# A nanobody against NapD, side chain by side chain

A glutamate on one strand of NapD, a chaperone from Pseudomonadota, offers its carboxylate to the CDR2 loop of a 126-residue nanobody. Other strands of the site present valines, an isoleucine and a tyrosine. All structures and outcomes here come from computed predictions rather than from measurements.

Target sequence: MSHEQTEDEGYIGCIVGAVVQLKPDTATETGQQLAACAGVEIHGEDEQSRLVITMEAATSKAALKLTEQIQNMDGVLSVTPVYQHCEENQQQDQQGGWKWR

Starting nanobody: QVQLVESGGGLVQPGGSLRLSCAASGSDYLIIIRGWYRQAPGKQRELVAHITSGGSTRYADSVKGRFTISRDNAKNTVYLQMNSLKPEDTAVYYCNEVGIKVYLDDPPKVVEEDSWGQGTQVTVSS

Folding the sequences together gives this model.
Amino acid sequence: MSHEQTEDEGYIGCIVGAVVQLKPDTATETGQQLAACAGVEIHGEDEQSRLVITMEAATSKAALKLTEQIQNMDGVLSVTPVYQHCEENQQQDQQGGWKWR
Amino acid sequence: QVQLVESGGGLVQPGGSLRLSCAASGSDYLIIIRGWYRQAPGKQRELVAHITSGGSTRYADSVKGRFTISRDNAKNTVYLQMNSLKPEDTAVYYCNEVGIKVYLDDPPKVVEEDSWGQGTQVTVSS
Repeated sequence: MSHEQTEDEGYIGCIVGAVVQLKPDTATETGQQLAACAGVEIHGEDEQSRLVITMEAATSKAALKLTEQIQNMDGVLSVTPVYQHCEENQQQDQQGGWKWR
Repeated sequence: QVQLVESGGGLVQPGGSLRLSCAASGSDYLIIIRGWYRQAPGKQRELVAHITSGGSTRYADSVKGRFTISRDNAKNTVYLQMNSLKPEDTAVYYCNEVGIKVYLDDPPKVVEEDSWGQGTQVTVSS
């Protein structure tokens, strides 16, 4: 019986696209660690050890925490957010449709 | 350019079910989110449900427990199973897809594409 359905804080409300610069010397190991992070997907890399990733989190605060965790990993030189959509309180914009932010 | 083709709309009685499909083609963008919106006559377009690239889902309060969004990544298709339909669900339903293309310049650049289908009519009449 699925009567236990309730509103909970586990809904994914924030997705961030970012570019991660890795140290070339350890890029394979660091990339594997990054791929193991919950909510993180790796979508591509170039010859300069830069990765395109997405980070999914329930809130914008959780997305910032995940970003900081990645920035602090050994072998990570930088994390540059390039795209963000966070829908934390189901707000519609004034034009009658959702706009991604 | 992404093309989105919806199907599965129609006329049903209250309490009935429909399954909407949205097939995407022609995209080389990283898909961030896919979803369904609806617009009834005289009303603003509203979110019905969406699914993220990671598989997480979100629903409007008015459809929770009755509608289910799902996907088939091999077919690049998203579905909306609509059960226990009510007259207030009558609307044109639109498929939406948000994707990004990341260019690894210095600094990196991103292009976002927010694509919409042409819509499919759902009518729930007693």

Numbering runs sequentially along each chain, without an antibody scheme. The glutamate is target E56, which initially accepts hydrogen bonds from binder T52, S53 and the backbone of G54. CDR1 meets target I15, H43 and Y83, while CDR3 spreads over target V19, V52, V82 and Y83. Every change is made in the binder, and each mutant is compared with the reference, the best design so far.

## CDR3 and the valine patch

If L104I+E112V goes ahead, the reference is predicted to remain the better binder. Isoleucine at 104 still touches target V19 and V52, but loses leucine's contact with target D46 and the backbone hydrogen bond to target R50. Binder V112 rests on target Y83, as the glutamate does. Branching next to the backbone may suit position 104 poorly, though the two changes cannot be separated.

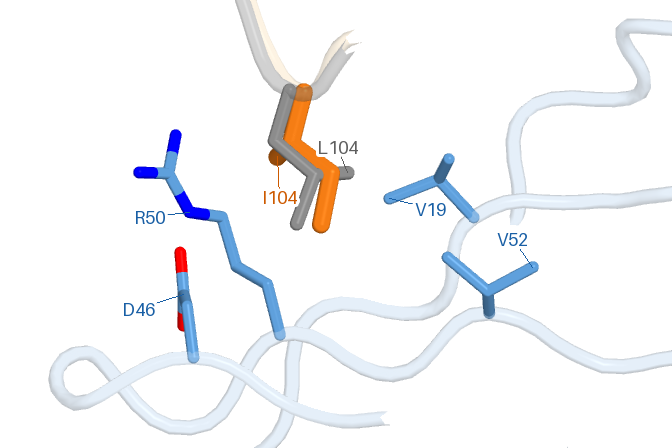
L104I beside target V19, D46, R50 and V52, with the old side chain gray, the new one orange and target residues blue. In every panel, a dashed line is a polar contact in that particular model; a bond that most other predictions lack is treated as absent in the text.

V102Y+L104I is expected to weaken binding greatly. Binder V102 sits on target V52, whereas the larger tyrosine lies against target D46. The nanobody shifts, its I104 only grazes the target, and its I32 leaves target I15. A plausible reading is that CDR3 no longer fits the valine patch.

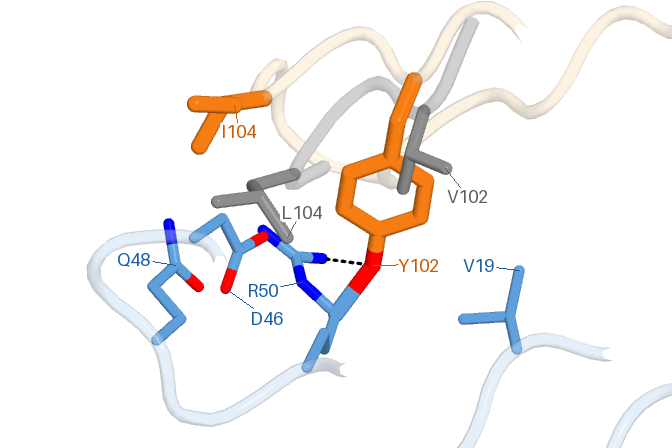
V102Y+L104I near target V19, D46, Q48 and R50, with the old binder laid onto the new pose.

## Around target V82 and Y83, and the neighboring loops

The D105G+V110I+E112R+D114P mutant is predicted to perform far worse than the reference. In the reference, binder D105 makes a backbone hydrogen bond to target R50, and binder V110 and E112 cover target V82 and Y83. The mutant has no reliable placement, so contacts cannot explain the result. Glycine loosens a backbone and proline restricts it, which could reshape CDR3.

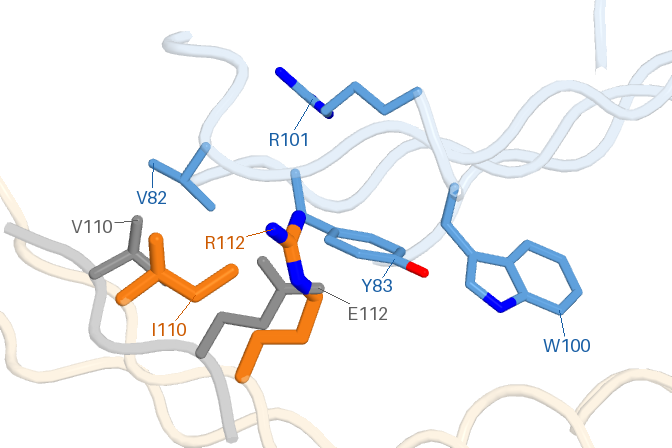
V110I and E112R with target V82, Y83, W100 and R101.

R58T+V110L appears, in the prediction, to impair binding severely. Binder R58 reaches the backbone of target E87 with a hydrogen bond that threonine is probably too short to make, and leucine adds bulk over target V82. Either could matter, but no trustworthy pose emerges to show it.

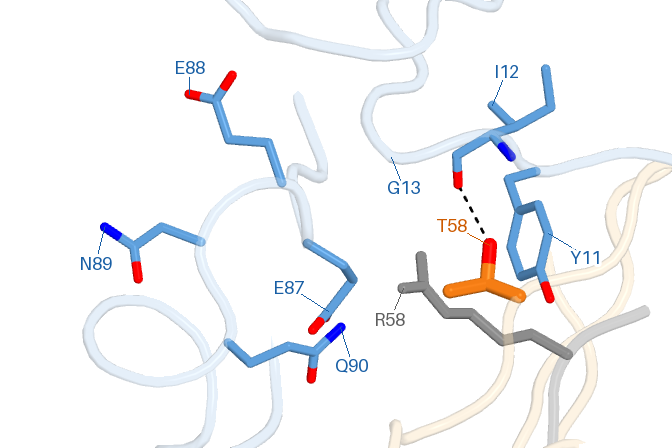
R58T among target Y11, I12, G13 and E87 through Q90.

Following T57L+V98Y+I100L+E112M, predicted binding is sharply reduced. In the reference, binder V98 lies against target W100, binder I100 and E112 share target Y83, and binder T57 only brushes target Y11. The mutant cannot be placed with confidence, leaving the cause open.

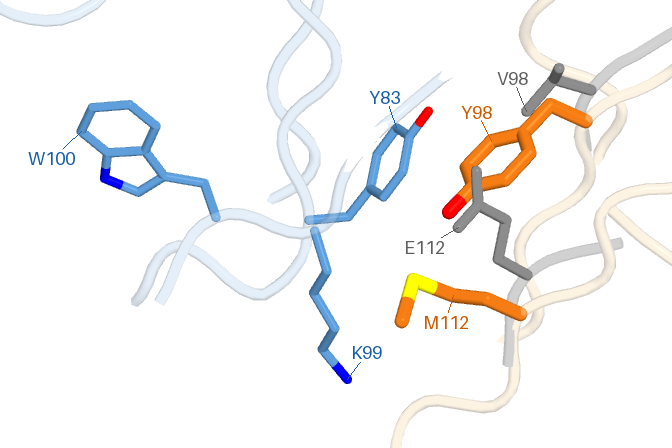
V98Y and E112M with target Y83, K99 and W100.

Owing to I32W+L104V, the modelled complex weakens greatly. Binder I32 fits against target I15 and Y83, where tryptophan may be too large, and valine shortens the side chain that spans target V19, D46 and V52. Both explanations are guesses, since the new pose is uncertain.

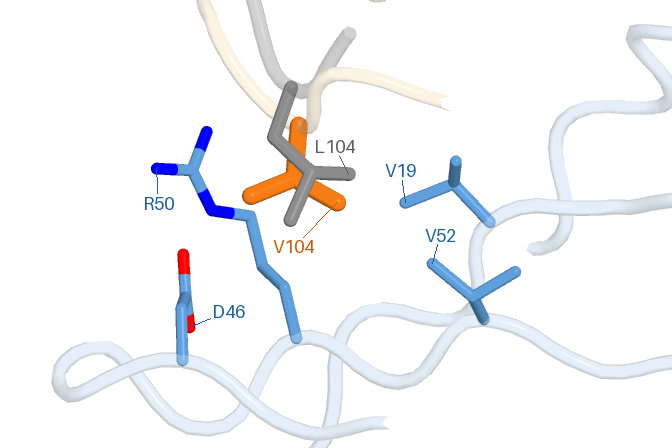
L104V facing target V19, D46, R50 and V52.

## CDR2 and the acidic strands

If G54L+V110A goes ahead, the reference is predicted to be outperformed. Glycine at 54 offers only a backbone hydrogen bond to target E56. Leucine keeps that bond and adds packing against target G39, V40, E41 and E56. Even glutamates have methylene groups that a hydrophobic side chain can cover. Alanine at 110 still reaches target V82. The added packing is the likelier source of the gain, although neither change is tested alone. Both enter the reference.

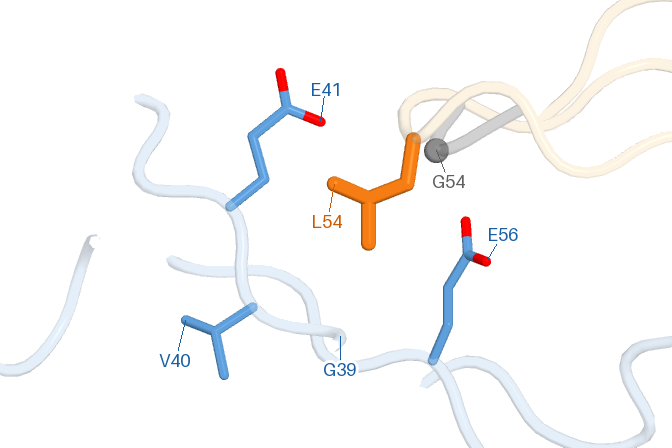
G54L against target G39, V40, E41 and E56.

I33V+S53R+A110V+E112G is expected to weaken binding. Binder S53, which now hydrogen-bonds to target E41, becomes an arginine that forms a salt bridge with it. However, glycine at 112 gives up packing and a hydrogen bond with target Y83, valine at 33 leaves target W98 and W100, and the pose moves. Position 110 touches target V82 either way. An attractive new charge pair does not guarantee a better interface overall.

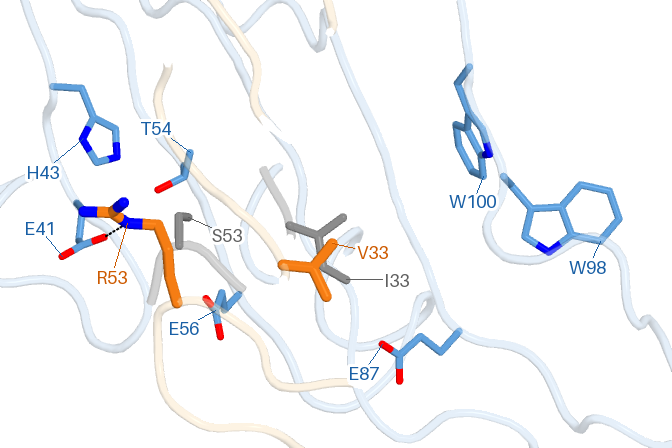
S53R and I33V with target E41, H43, T54, E56, E87, W98 and W100.

Against NapD, the L30M+H50I+S56V+V102W mutant is computed to perform far worse than the reference. Some packing expands: tryptophan at 102 adds target G17, A18, V19 and V82, and methionine at 30 adds target T54. Meanwhile, valine cannot make the hydrogen bond that binder S56 now donates to target E56, position 50 loses target W98, and binder I32 leaves target I15. These losses, or crowding by the tryptophan, may outweigh the wider contact.

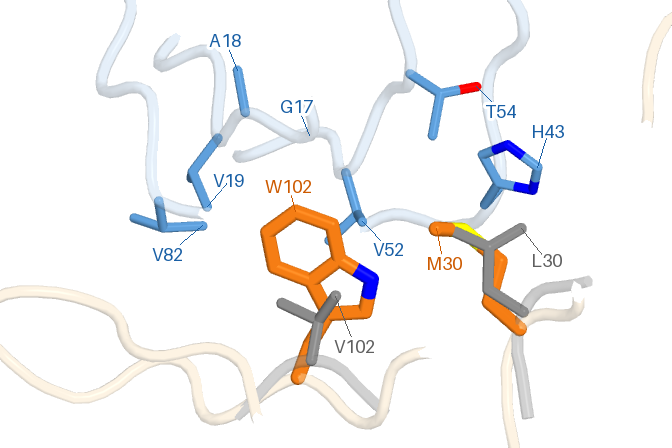
V102W and L30M with target G17, A18, V19, H43, V52, T54 and V82.

## The target's aromatic residues and I12

Y59I+I100V appears to impair predicted binding. Binder Y59 hardly meets target D8, and its replacement has no lasting contact, while valine at 100 stays on target Y83. These local differences explain little. The cost may come from a shift in pose, which removes packing on target W100 and the backbone hydrogen bond from binder L54 to target E56, though it also adds contacts with target I12 and T54.

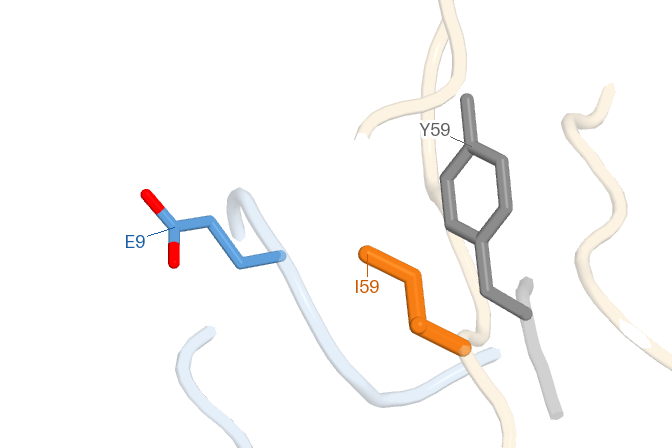
Y59I near target E9.

Following I33V+V98I, predicted binding is essentially unaltered, and the reference stays. The smaller residue at 33 keeps target W98 but loses target W100, which position 98 continues to touch. This region seems to tolerate modest swaps between aliphatic side chains.

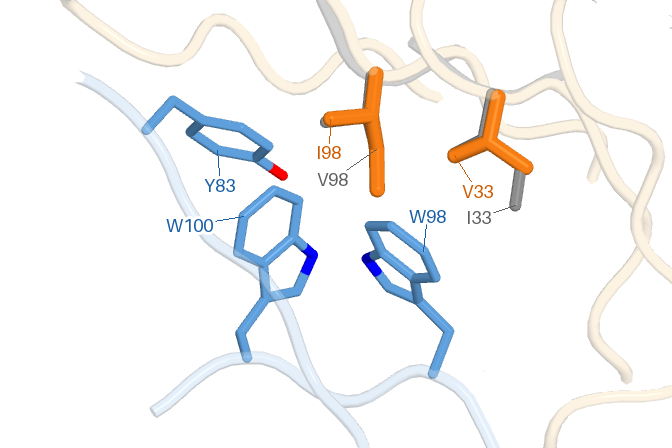
I33V+V98I beside target Y83, W98 and W100.

Owing to T52S+V98K, the modelled complex strengthens, and both changes are carried forward. Serine keeps threonine's hydrogen bond to target E56, but lies against target I12 instead of I15. Lysine at 98 leaves target W100 and only skims target Y83 and H85. As the nanobody resettles, its I33 moves from target W100 onto I15 and H85, and its H50 gains target I12.

That repacking may be the benefit, though neither change can claim it alone. Packing on target W100 and the backbone bond from binder L54 disappear here too, so neither seems essential, and their loss alone is unlikely to explain Y59I+I100V.

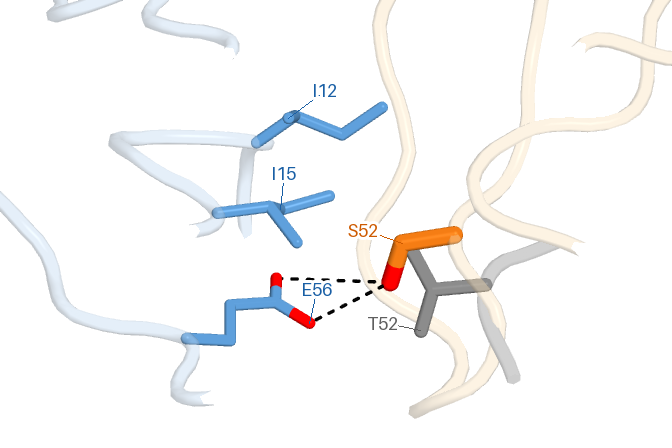
T52S with target I12, I15 and E56.

## CDR1 and CDR2 along target I12, I15 and E56

If I33L+S56D+V102I+K109L goes ahead, the reference is predicted to bind better than the mutant. Aspartate at 56 replaces a hydrogen bond to target E56 with a negative charge close to that carboxylate. The other changes look mild: leucine at 33 keeps target I15 and H85, isoleucine at 102 keeps target V52 and adds V82, and position 109 remains peripheral. Charge repulsion is the most plausible cause.

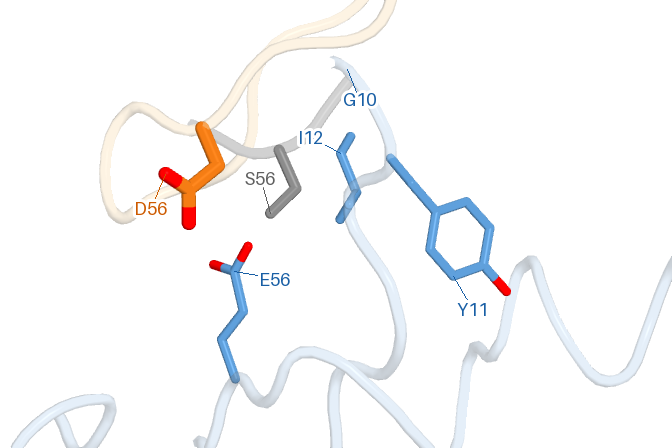
S56D with target G10, Y11, I12 and E56.

T57L+E112Y is expected to weaken binding. In the current reference, binder T57 touches target E7, hydrogen-bonds to the backbone of target G10 and pairs backbone to backbone with target I12. Leucine, lacking a hydroxyl, makes only a backbone bond with target Y11. Tyrosine at 112 still lies on target Y83, but without the glutamate's hydrogen bond. Either polar loss could contribute.

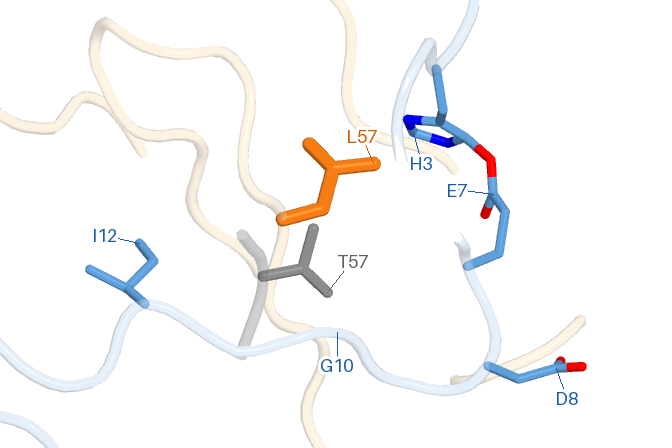
T57L alongside target H3, E7, D8, G10 and I12.

The L30I+I33L+R34M+K109R mutant is predicted to perform better than the reference, and replaces it. The contacts do not explain why. Position 30 keeps target H43 but loses T54, position 33 keeps target I15 and H85, and position 109 still only grazes target V82. Neither residue at 34 steadily touches NapD. The pose shifts, and binder E112 even loses its hydrogen bond to target Y83. An effect on the nanobody's own packing is possible but unproven.

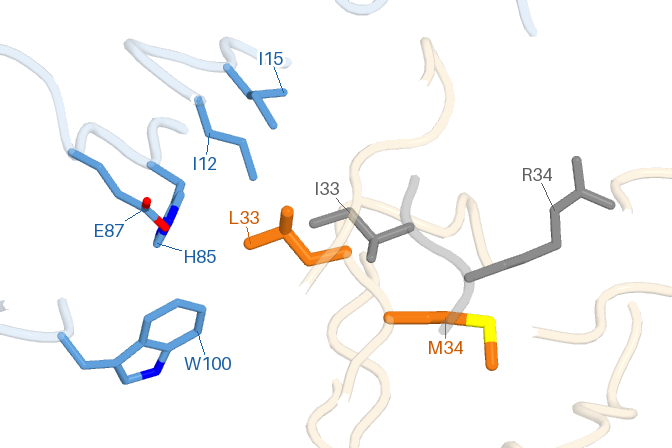
I33L and R34M with target I12, I15, H85, E87 and W100.

H50D+S56Q appears, as modelled, to impair binding, and is not kept. Binder H50 rests on target I12 and hydrogen-bonds to target E87, whereas aspartate scarcely reaches the former and loses the bond to the latter. Glutamine at 56 retains target I12 but not the bond to target E56, perhaps because its longer side chain misplaces the donor.

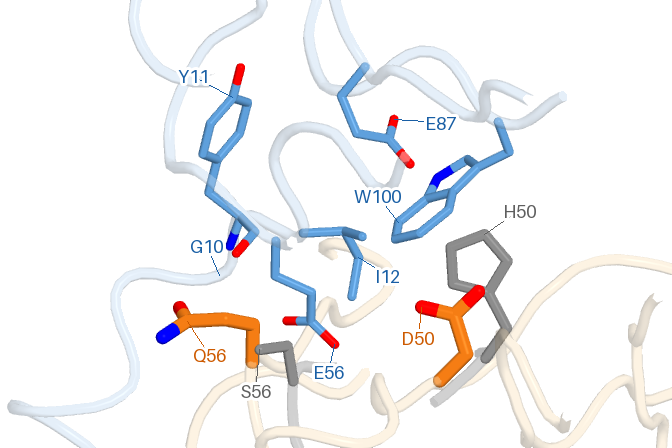
H50D+S56Q with target G10, Y11, I12, E56, E87 and W100.

## The whole interface

The best design overall carries L30I+I33L+R34M+T52S+G54L+V98K+K109R+V110A. It is predicted to bind far better than the starting nanobody, with a confidently modelled interface.

Final sequence: QVQLVESGGGLVQPGGSLRLSCAASGSDYIIILMGWYRQAPGKQRELVAHISSLGSTRYADSVKGRFTISRDNAKNTVYLQMNSLKPEDTAVYYCNEKGIKVYLDDPPRAVEEDSWGQGTQVTVSS

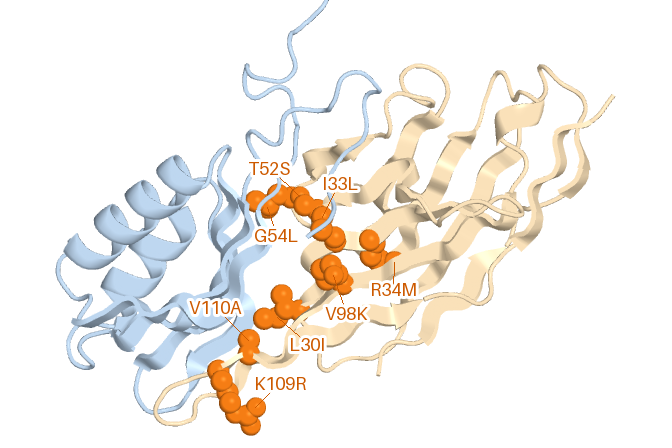
The final complex, with NapD pale blue, the nanobody pale orange and side chains that differ from the start as orange spheres.

Around NapD's glutamates, the predictions favor compact hydrogen-bond donors: serines at binder 52 and 56 for target E56, serine at 53 for target E41, and histidine at 50 for target E87. Leucine at binder 54 adds packing over the same acidic surface. Every replacement of binder S56 loses its hydrogen bond and belongs to a poorer mutant, as does each aspartate placed at 50 or 56.

On the hydrophobic strands, the predictions favor aliphatic side chains of fitting size. Binder I30 meets target H43, and binder I32, L33 and I100 together cover target I15, Y83 and H85. Binder V102, L104, P108 and a small A110 occupy the patch of target V19, V52 and V82, while glutamate remains the preferred residue at binder 112, against target Y83.

The predictions discourage large aromatics at binder 32 and 102, isoleucine or valine at 104, and negative charge beside the target's glutamates. Because every mutant combines changes, these preferences are inferences about individual positions. Together they favor keeping the CDR2 donors in place and adding hydrophobic bulk only where there is room for it.